Exploring an antibody interface on a Bradyrhizobium excisionase-family protein

The surface this antibody covers is made of two helical stretches and the short loop between them. The first helix offers acidic side chains, an arginine and a small alanine, the loop offers serines and a valine, and the second helix displays two arginines and a tyrosine. The target is a DNA-binding domain-containing protein of the excisionase family from Bradyrhizobium, and the sequence may represent just one domain. All structures and binding outcomes here come from computation, not measurement.

The target sequence: MLEGAVSLDRFCAENSVSRATCYREISAGRLEARKVGRKTVITKAAAKAWLEALPKFGADCDSDVAA

The starting antibody Fv: VH: EVQLVESGGGLVQPGGSLRLSCAASGFTLSDYEMHWVRQAPGKGLEWVASIFAKFGPISYADSVKGRFTISADTSKNTAYLQMNSLRAEDTAVYYCARDSDDGTRNTDILLYWGQGTLVTVSS VL: DIQMTQSPSSLSASVGDRVTITCRASQSIYNRLAWYQQKPGKAPKLLIYSASSLQSGVPSRFSGSRSGTDFTLTISSLQPEDFATYYCQQTFSSTQTFGQGTKVEIK

Predicted complex (target, then binder):
């Protein structure tokens, strides 16, 4: 039940990240990517999961910085 | 310190072949997207090819597809551009460049450049 | 492929002049646009990234802006060291492209 996917280029632009950052996130297992032939795509479900897993800014600014 | 040194340029006849090298120091080449950009005498910049060796992506400009092959040898920290079926319009200074790895920018730019190596395709 | 149409191809200006160079993309590239300066015999030098962000060490007289698919590099008060050729580059697609360049010459 795939709702769609975007190219890596479009994913990077829409989410304000570099291609280098995207590849590092894929390598770390934080961003799931798929192949269509030679083309790398990011499903909308994977993009949503990745965005929701990003650290919140401001919510942790008054907490300790250790660990 | 980041350094890129191109070599392998020279004079070659049309239809000939040449391999350019881009020796990298101060960083691990496979961790970055590496690019070749060329500039014909008196003309503008033309992007040629890229490789991100660690992850595998390779891209080419339409003008060179099927004739040029970009590759990397991680054990030598060196990128290559194999140029086959050379034409007069391939005459240019060929630059090697590395993308920025500054996560604060989160954009793809060519921050570090080599000095360039001249390729002349002439009878 | 994404085409970048840069204008003008050359211009003549005096020290102190305000200089404006434009690039138009053939499709949306979001803010994925860089500007480079190149002097004869030298590799290009990054000036602006993400359409409007100034690279570290670049004088504040340089600025970039975007309106849709139109991008502008502005030098607010031209200095002697700014006589050079300027290029835009779209960095949206992995198949990257440069504009044709704008040569800024002393009047």
């Amino acid at each position: 039940m795939l709702e769609g996917a975007v190219s890596l280029d479009r994913f990077c632009a829409e989410n304000s990240v570099s291609r280098a950052t995207c590849y590092r996130e894929i390598s770390a297992g934080r961003l799931e990517a798929r192949k269509v032939g030679r083309k790398t795509v990011i499903t909308k479900a994977a993009a949503k999961a990745w965005l929701e897993a990003l650290p919140k800014f401001g919510a942790d600014c008054d907490s300790d910085v250790a660990a | 310190e980041v350094q890129l040194v191109e070599s392998g340029g020279g004079l070659v006849q049309p239809g000939g072949s040449l391999r350019l090298s881009c020796a990298a120091s101060g960083f691990t080449l496979s961790d970055y997207e590496m690019h070749w950009v060329r500039q014909a005498p008196g003309k503008g910049l033309e992007w040629v090819a890229s490789i991100f060796a660690k992850f595998g992506p390779i891209s080419y400009a339409d003008s060179v597809k099927g004739r040029f092959t970009i590759s990397a040898d991680t054990s030598k920290n060196t990128a290559y551009l194999q140029m086959n079926s050379l034409r007069a319009e391939d005459t240019a200074v060929y630059y090697c460049a590395r993308d920025s790895d500054d996560g604060t920018r989160n954009t793809d730019i060519l921050l570090y450049w080599g000095q360039g190596t001249l390729v002349t395709v002439s009878s | 492929d994404i085409q970048m149409t840069q204008s003008p191809s050359s211009l003549s200006a005096s020290v102190g002049d305000r200089v404006t160079i434009t690039c138009r993309a053939s499709q949306s590239i979001y803010n994925r646009l860089a500007w480079y300066q190149q002097k004869p015999g030298k590799a290009p030098k990054l000036l602006i990234y993400s359409a409007s962000s100034l690279q570290s060490g670049v004088p504040s007289r340089f600025s970039g802006s975007r309106s849709g698919t139109d991008f502008t590099l502005t030098i607010s008060s031209l200095q002697p060291e700014d006589f050079a050729t300027y290029y835009c580059q779209q960095t949206f697609s992995s198949t990257q492209t440069f504009g044709q360049g704008t040569k800024v010459e002393i009047k």

Numbering runs sequentially along each chain. Binder residues carry a VH or VL label, and unlabeled residues belong to the target. Each design modifies the running best, initially the starting Fv, and its substitutions carry forward only if it is predicted to do better.

The first design puts asparagine in place of VL Phe92, whose ring lies against Asp9, Arg10 and Ala13 on the first helix. The predicted interaction with the target suffers. Asparagine only grazes Asp9, Ala13 and Arg19, so a small polar group seems unable to replace the ring's broad contact.

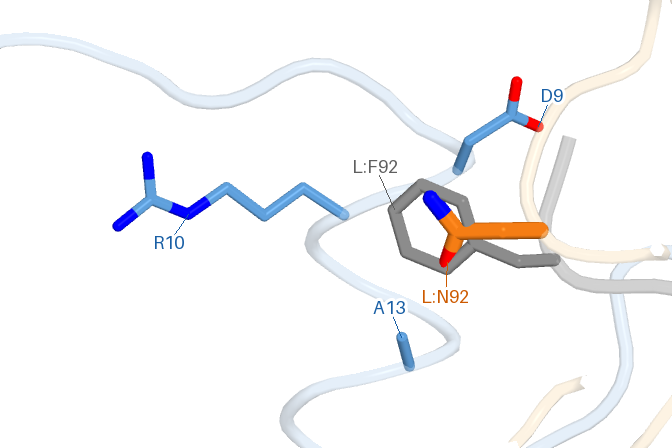
Asparagine in place of VL Phe92 near Asp9, Arg10 and Ala13, with the old side chain gray, the new one orange and target residues blue. These views use one predicted model apiece and draw its polar contacts as dashes; a bond that most other predictions lack is treated as absent in the text.

Next come tyrosine in place of VH Phe55, which rests on Tyr23 and Ser27, and asparagine in place of VH Asp108. That aspartate sits against Ser18 and Arg19, making a salt bridge to the arginine and a hydrogen bond to its backbone. Predicted binding is stronger, and this becomes the running best. The tyrosine adds contact with Arg24, while the asparagine keeps everything but the salt bridge. Nearby, VH Asn106 trades its contacts with Val17, Ser18 and Thr21 for one with Ser16. Wider coverage of the second helix may help, but neither substitution can be credited alone.

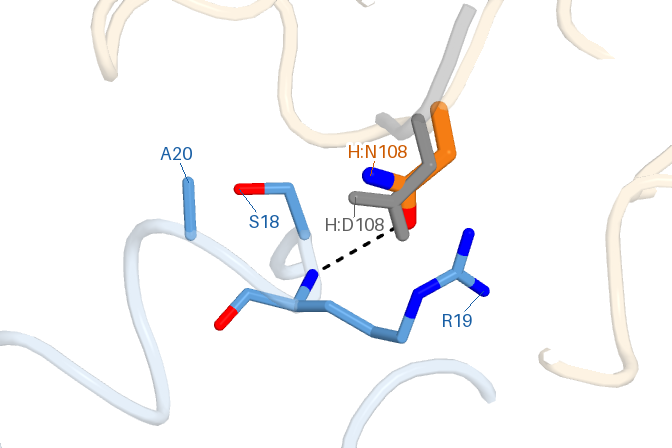
Asparagine in place of VH Asp108, with Ser18, Arg19 and Ala20.

Phenylalanine then goes in place of VH His35, which only brushes Arg19. This probably impairs binding. The new ring is just as marginal, but VH Asn108 loses contact with Ser18, and VL Ser94 with Asp9 and Arg19. The bulkier, nonpolar group may unsettle its neighbors.

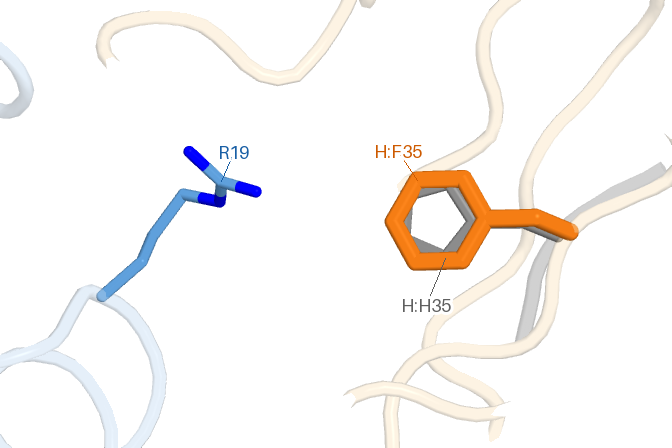
Phenylalanine in place of VH His35, with Arg19.

Another design combines valine in place of VH Thr107, which grazes Ser18, with histidine in place of VL Ser94, which touches Arg19 and hydrogen-bonds to Asp9 through its own backbone. This form is predicted to grip the target more tightly and becomes the running best. Histidine keeps the serine's contacts and adds packing and a second hydrogen bond with Asp9. Valine stays peripheral, while VH Asn106 leaves Ser16 and returns to Val17, Ser18 and Thr21. Either the better grip on Asp9 or the reseated loop could explain the gain.

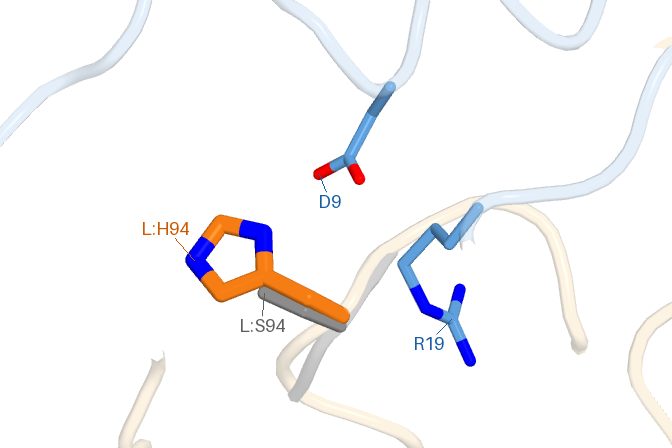
Histidine in place of VL Ser94, with Asp9 and Arg19.

Now arginine goes in place of VH Asn106, which touches Val17 and hydrogen-bonds to Thr21 and the Ser18 backbone. The modeled complex suggests that this loosens binding. Arginine contacts only Ser16. A compact amide can bond with groups close at hand, whereas the long arginine apparently overshoots them.

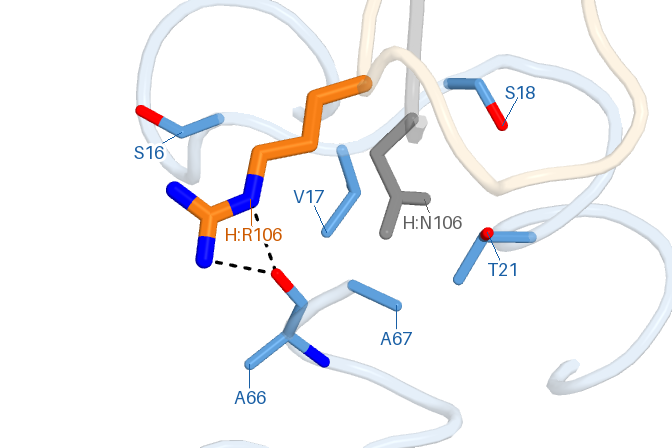
Arginine in place of VH Asn106, with Ser16, Val17, Ser18 and Thr21.

The following design has alanine in place of VH Phe52, which lies on Ala20 and Tyr23, and leucine in place of VH Gly103, which skims Thr21 and Arg24. The predicted interaction suffers badly. No reliable pose emerges, so there are no new contacts to read. Removing a ring could leave a gap, and enlarging a glycine could crowd the helix, but the two effects cannot be separated.

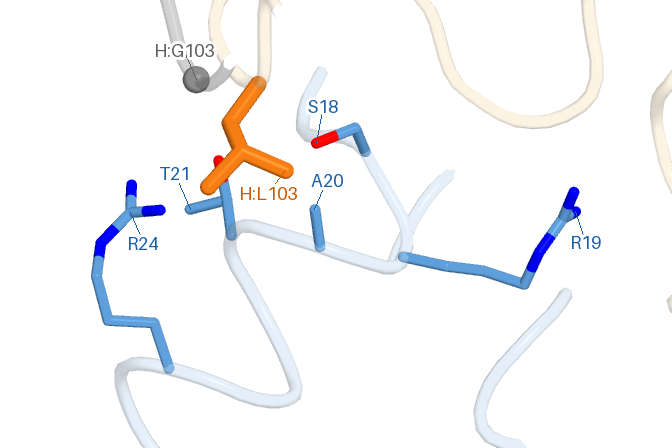
Leucine in place of VH Gly103, laid onto the earlier design's pose, with Ala20, Thr21 and Arg24.

Aspartate in place of VL Phe92 revisits the ring covering Asp9, Arg10 and Ala13. Predicted binding is far weaker than in the running best, and the complex cannot be placed with confidence. Like asparagine, aspartate gives up the ring's surface. It also brings a negative charge near Asp9, which may explain the larger penalty.

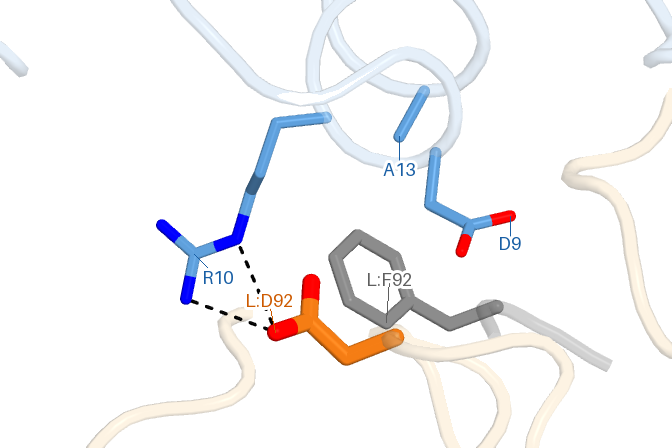
Aspartate in place of VL Phe92, with Asp9, Arg10 and Ala13.

Then comes tyrosine in place of VH Glu33, a salt-bridge partner of Arg19. This probably impairs binding severely, and it yields no dependable pose. Tyrosine is both neutral and bulkier, so lost charge pairing and crowding are both plausible causes.

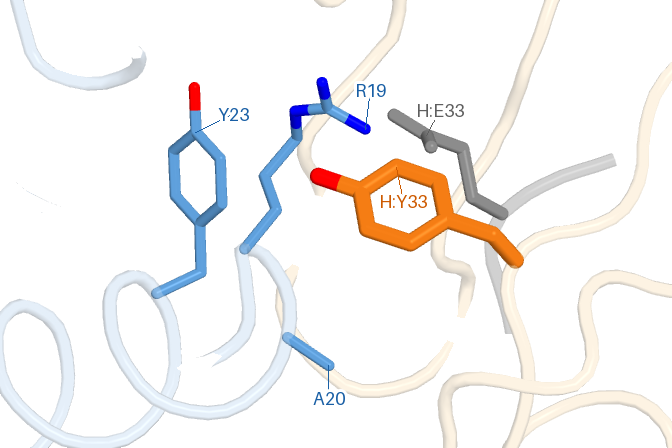
Tyrosine in place of VH Glu33, with Arg19, Ala20 and Tyr23.

With glutamate in place of VH Tyr55, the ring spanning Tyr23, Arg24 and Ser27 is exchanged for an acid. This form is predicted to grip far less tightly. Glutamate touches only Ser27 and forms no salt bridge with Arg24. Elsewhere, VL Ser93 loses its hydrogen bond to Asp9, though VH Asn106 and VL Thr91 gain backbone hydrogen bonds. This patch seems to reward a broad flat surface more than an opposite charge.

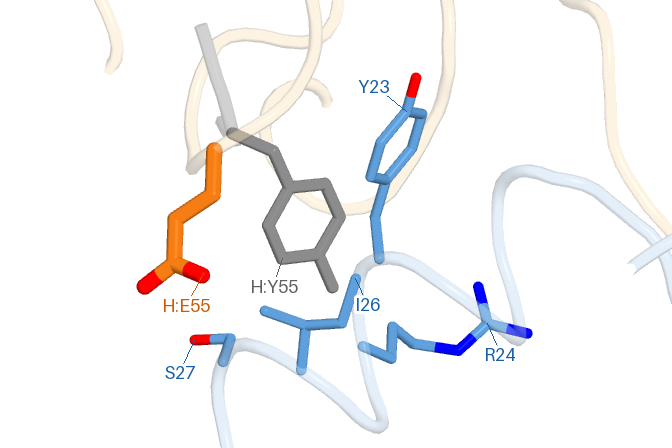
Glutamate in place of VH Tyr55, with Tyr23, Arg24 and Ser27.

The next pair is tyrosine in place of VH Ile58, which has no steady target contact, and threonine in place of VL Ser93, which hydrogen-bonds to Asp9. The model suggests much looser binding. The backbone of the new tyrosine bonds to Arg38, but threonine merely touches Asp9, and VL His94 stops packing against it. A disturbed Asp9 site may contribute, although the tyrosine could share responsibility.

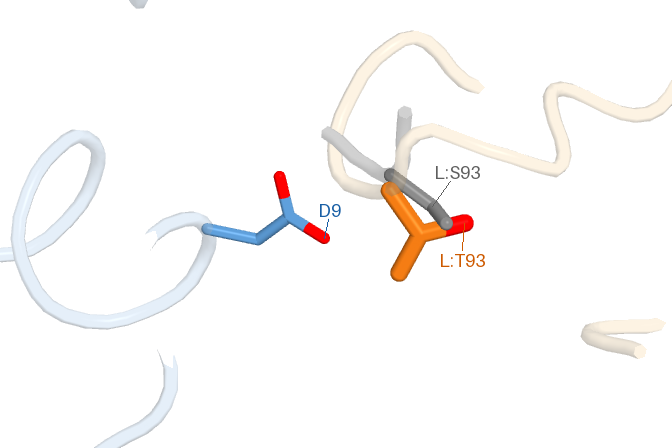
Threonine in place of VL Ser93, with Asp9.

Two tyrosines follow, in place of VH Pro57, which rests on Tyr23, and VL Thr91, now only brushing Arg19. The predicted interaction suffers greatly. VH Tyr57 still touches Tyr23, the VL Tyr91 backbone bonds to Arg19, and VH Asn106 loses its hydrogen bond to the Ser18 backbone. These modest changes do not explain so large a drop.

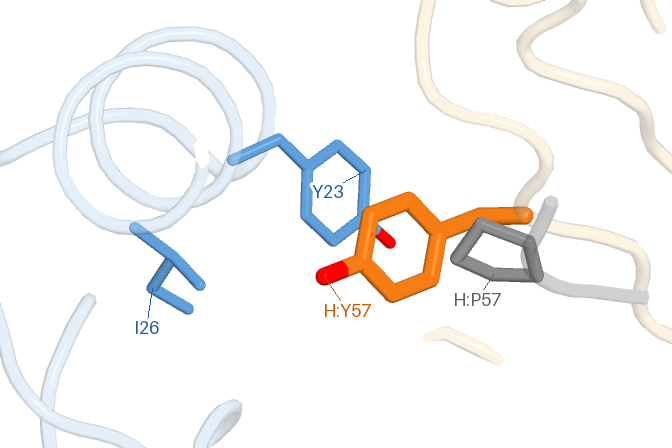
Tyrosine in place of VH Pro57, with Tyr23 and Ile26.

Proline goes in place of VL Arg32, which touches Ala13 and hydrogen-bonds to the backbones of Cys12 and Val17. Predicted binding is weaker than in the running best. Only the Ala13 contact survives. Arginine can donate hydrogen bonds to exposed carbonyls where the first helix turns into the loop, and proline's lack of any donor probably accounts for the loss.

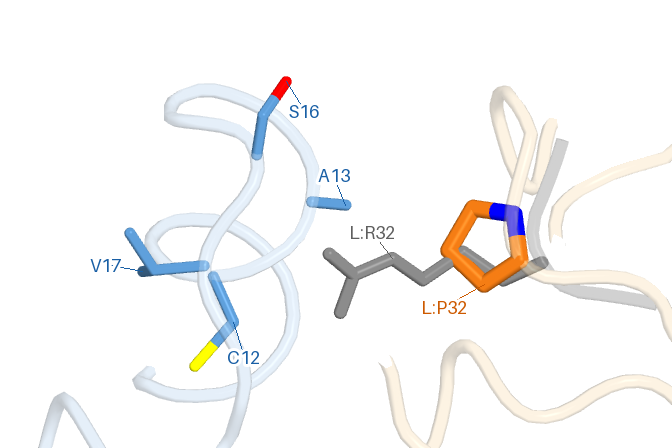
Proline in place of VL Arg32, with Cys12, Ala13 and Val17.

Back in the third VH loop, serine goes in place of VH Val107, which grazes Ser18, and tryptophan in place of VH Asn108, which touches Ser18 and Arg19 and bonds to the Arg19 backbone. The pair probably impairs binding heavily. Serine picks up a bond to that backbone, but tryptophan merely leans on Arg19. VH Asn106 loses its bonds to Thr21 and the Ser18 backbone, and VL Arg32 its bond to Val17. The large ring may pry this polar network apart, though it is not tested alone.

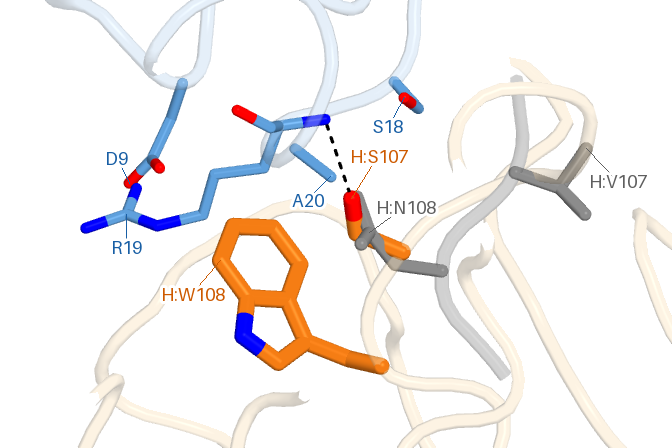
Tryptophan in place of VH Asn108 and serine in place of VH Val107, with Ser18, Arg19 and Ala20.

Another design has glutamate in place of VH Asp101 and arginine in place of VL His94. The aspartate, paired with Arg24 at the start, now touches and hydrogen-bonds to Ser18, while the histidine bonds twice to Asp9 and touches Arg19. This form is expected to grip far less tightly, and no trustworthy pose appears. Both replacements are longer and may not fit, and the new arginine could also repel Arg19.

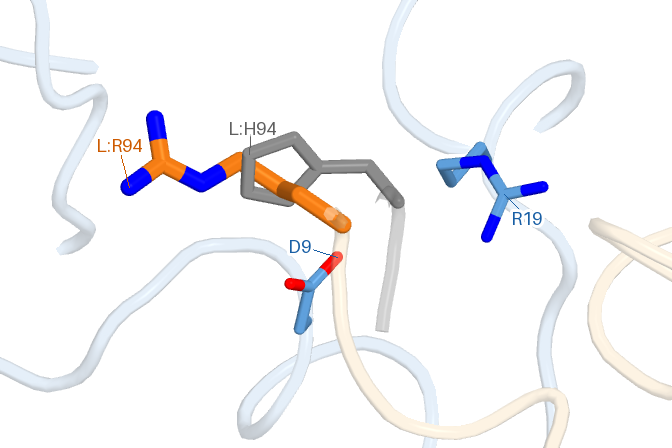
Arginine in place of VL His94, laid onto the earlier design's pose, with Asp9 and Arg19.

Valine in place of VH Ile109 trims one carbon from a residue with no steady target contact. The modeled complex suggests tighter binding, making this the running best. Valine makes no steady contact either, so the contacts do not explain the gain. An effect on the loop's own packing is possible.

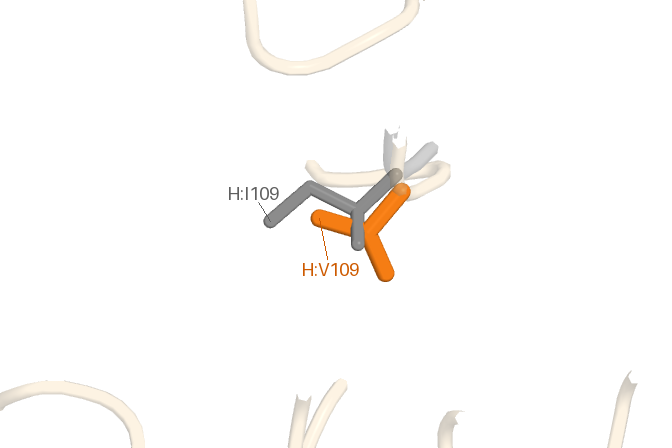
Valine in place of VH Ile109, with no target residue close enough to draw.

Next are glutamate in place of VH Leu111, also without steady target contact, and serine in place of VL His94, the partner of Asp9 and Arg19. The predicted interaction suffers. Serine retains only its backbone bond to Asp9, and glutamate does not engage the target. This fits a useful role for histidine, but the new charge in VH may also matter.

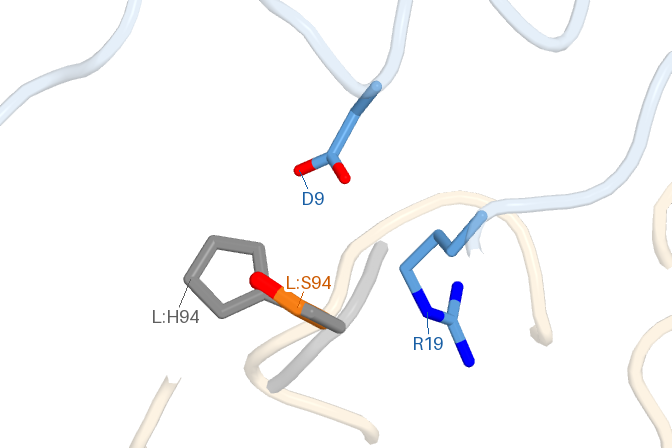
Serine in place of VL His94, with Asp9 and Arg19.

Proline in place of VL Phe92 again alters the ring on Asp9, Arg10 and Ala13. Predicted binding is far weaker than in the running best. Proline only skims Asp9 and Arg19, even as VH Asp99 gains a salt bridge with Arg19 and VH Asp101 gains contacts with Ala20. As with asparagine and aspartate, the missing aromatic surface is the likely cost, and proline may also distort the loop.

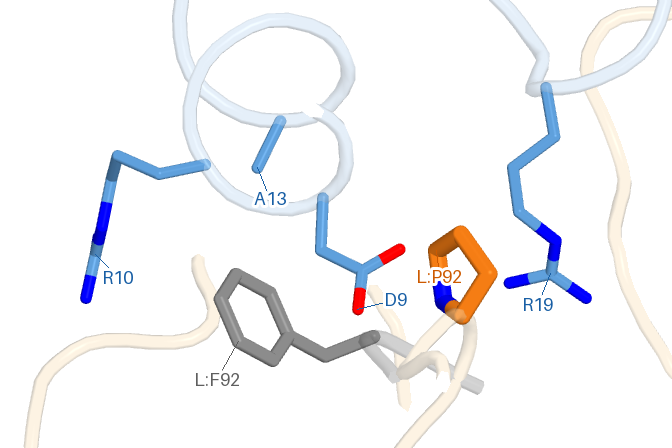
Proline in place of VL Phe92, with Asp9, Arg10, Ala13 and Arg19.

Isoleucine then goes in place of VH Phe52, which lies on Ala20 and Tyr23, and glutamine in place of VH Tyr55, which spans Tyr23, Arg24 and Ser27. Together they probably impair binding. Isoleucine touches Arg19 and Tyr23, while glutamine keeps Tyr23 and Arg24 but misses Ser27. VH Asp31 gains a bond to Arg24 and VH Asp101 to Thr21 and Arg24, as VH Gly103 loses its backbone bonds to both and VH Asn106 its bond to the Ser18 backbone. Partial coverage of the helix may explain why this is milder than the earlier losses of either ring.

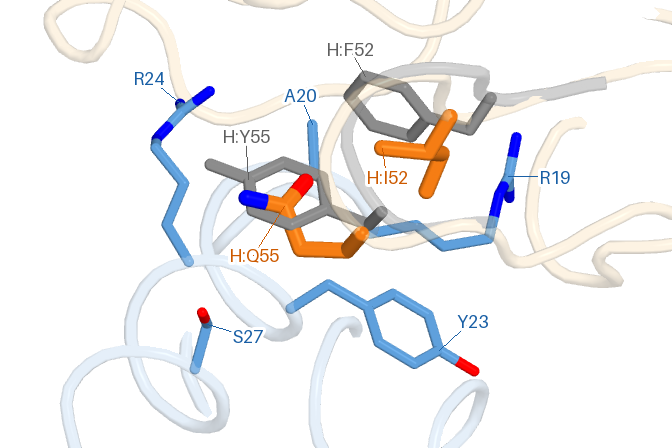
Glutamine in place of VH Tyr55 and isoleucine in place of VH Phe52, with Ala20, Tyr23, Arg24 and Ser27.

The best design overall carries VH Tyr55, VH Val107, VH Asn108, VH Val109 and VL His94. It is predicted to bind far better than the starting Fv, with moderate confidence in the modeled interface.

Its sequence: VH: EVQLVESGGGLVQPGGSLRLSCAASGFTLSDYEMHWVRQAPGKGLEWVASIFAKYGPISYADSVKGRFTISADTSKNTAYLQMNSLRAEDTAVYYCARDSDDGTRNVNVLLYWGQGTLVTVSS VL: DIQMTQSPSSLSASVGDRVTITCRASQSIYNRLAWYQQKPGKAPKLLIYSASSLQSGVPSRFSGSRSGTDFTLTISSLQPEDFATYYCQQTFSHTQTFGQGTKVEIK

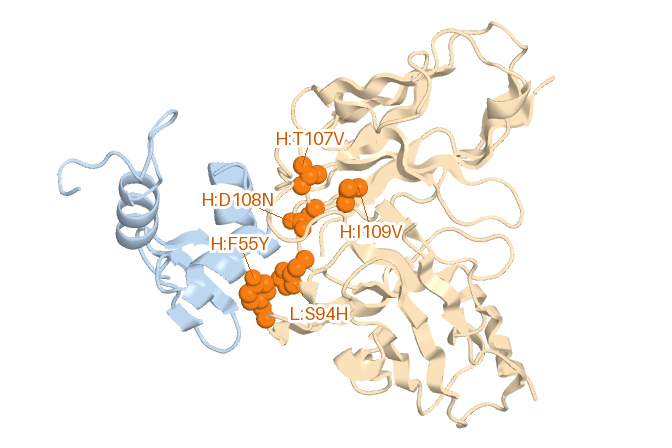
The whole final complex, with the target pale blue, the binder pale orange and side chains that differ from the start as orange spheres.

The predictions favor aromatic cover on both helices: phenylalanine at VL 92 over Asp9, Arg10 and Ala13, and rings at VH 52 and VH 55 around Tyr23. VL Tyr30 and VH Pro57 add contact beside them in the model. Between the helices, the favored side chains are polar and closely fitted, with glutamate at VH 33 for Arg19, arginine at VL 32 for the Cys12 and Val17 backbones, and compact VH Asp101, VH Asn106 and VH Asn108 around Ser18. VL Ser93 and VL His94 supply hydrogen bonds to Asp9, though the evidence for them, as for VH 52, VH 101 and VH 108, comes from paired substitutions. Away from direct contact, valine is preferred to isoleucine at VH 109.

The predictions disfavor acids in place of the rings at VL 92 and VH 55, proline at VL 32 or VL 92, and longer or bulkier side chains around Ser18 and Arg19.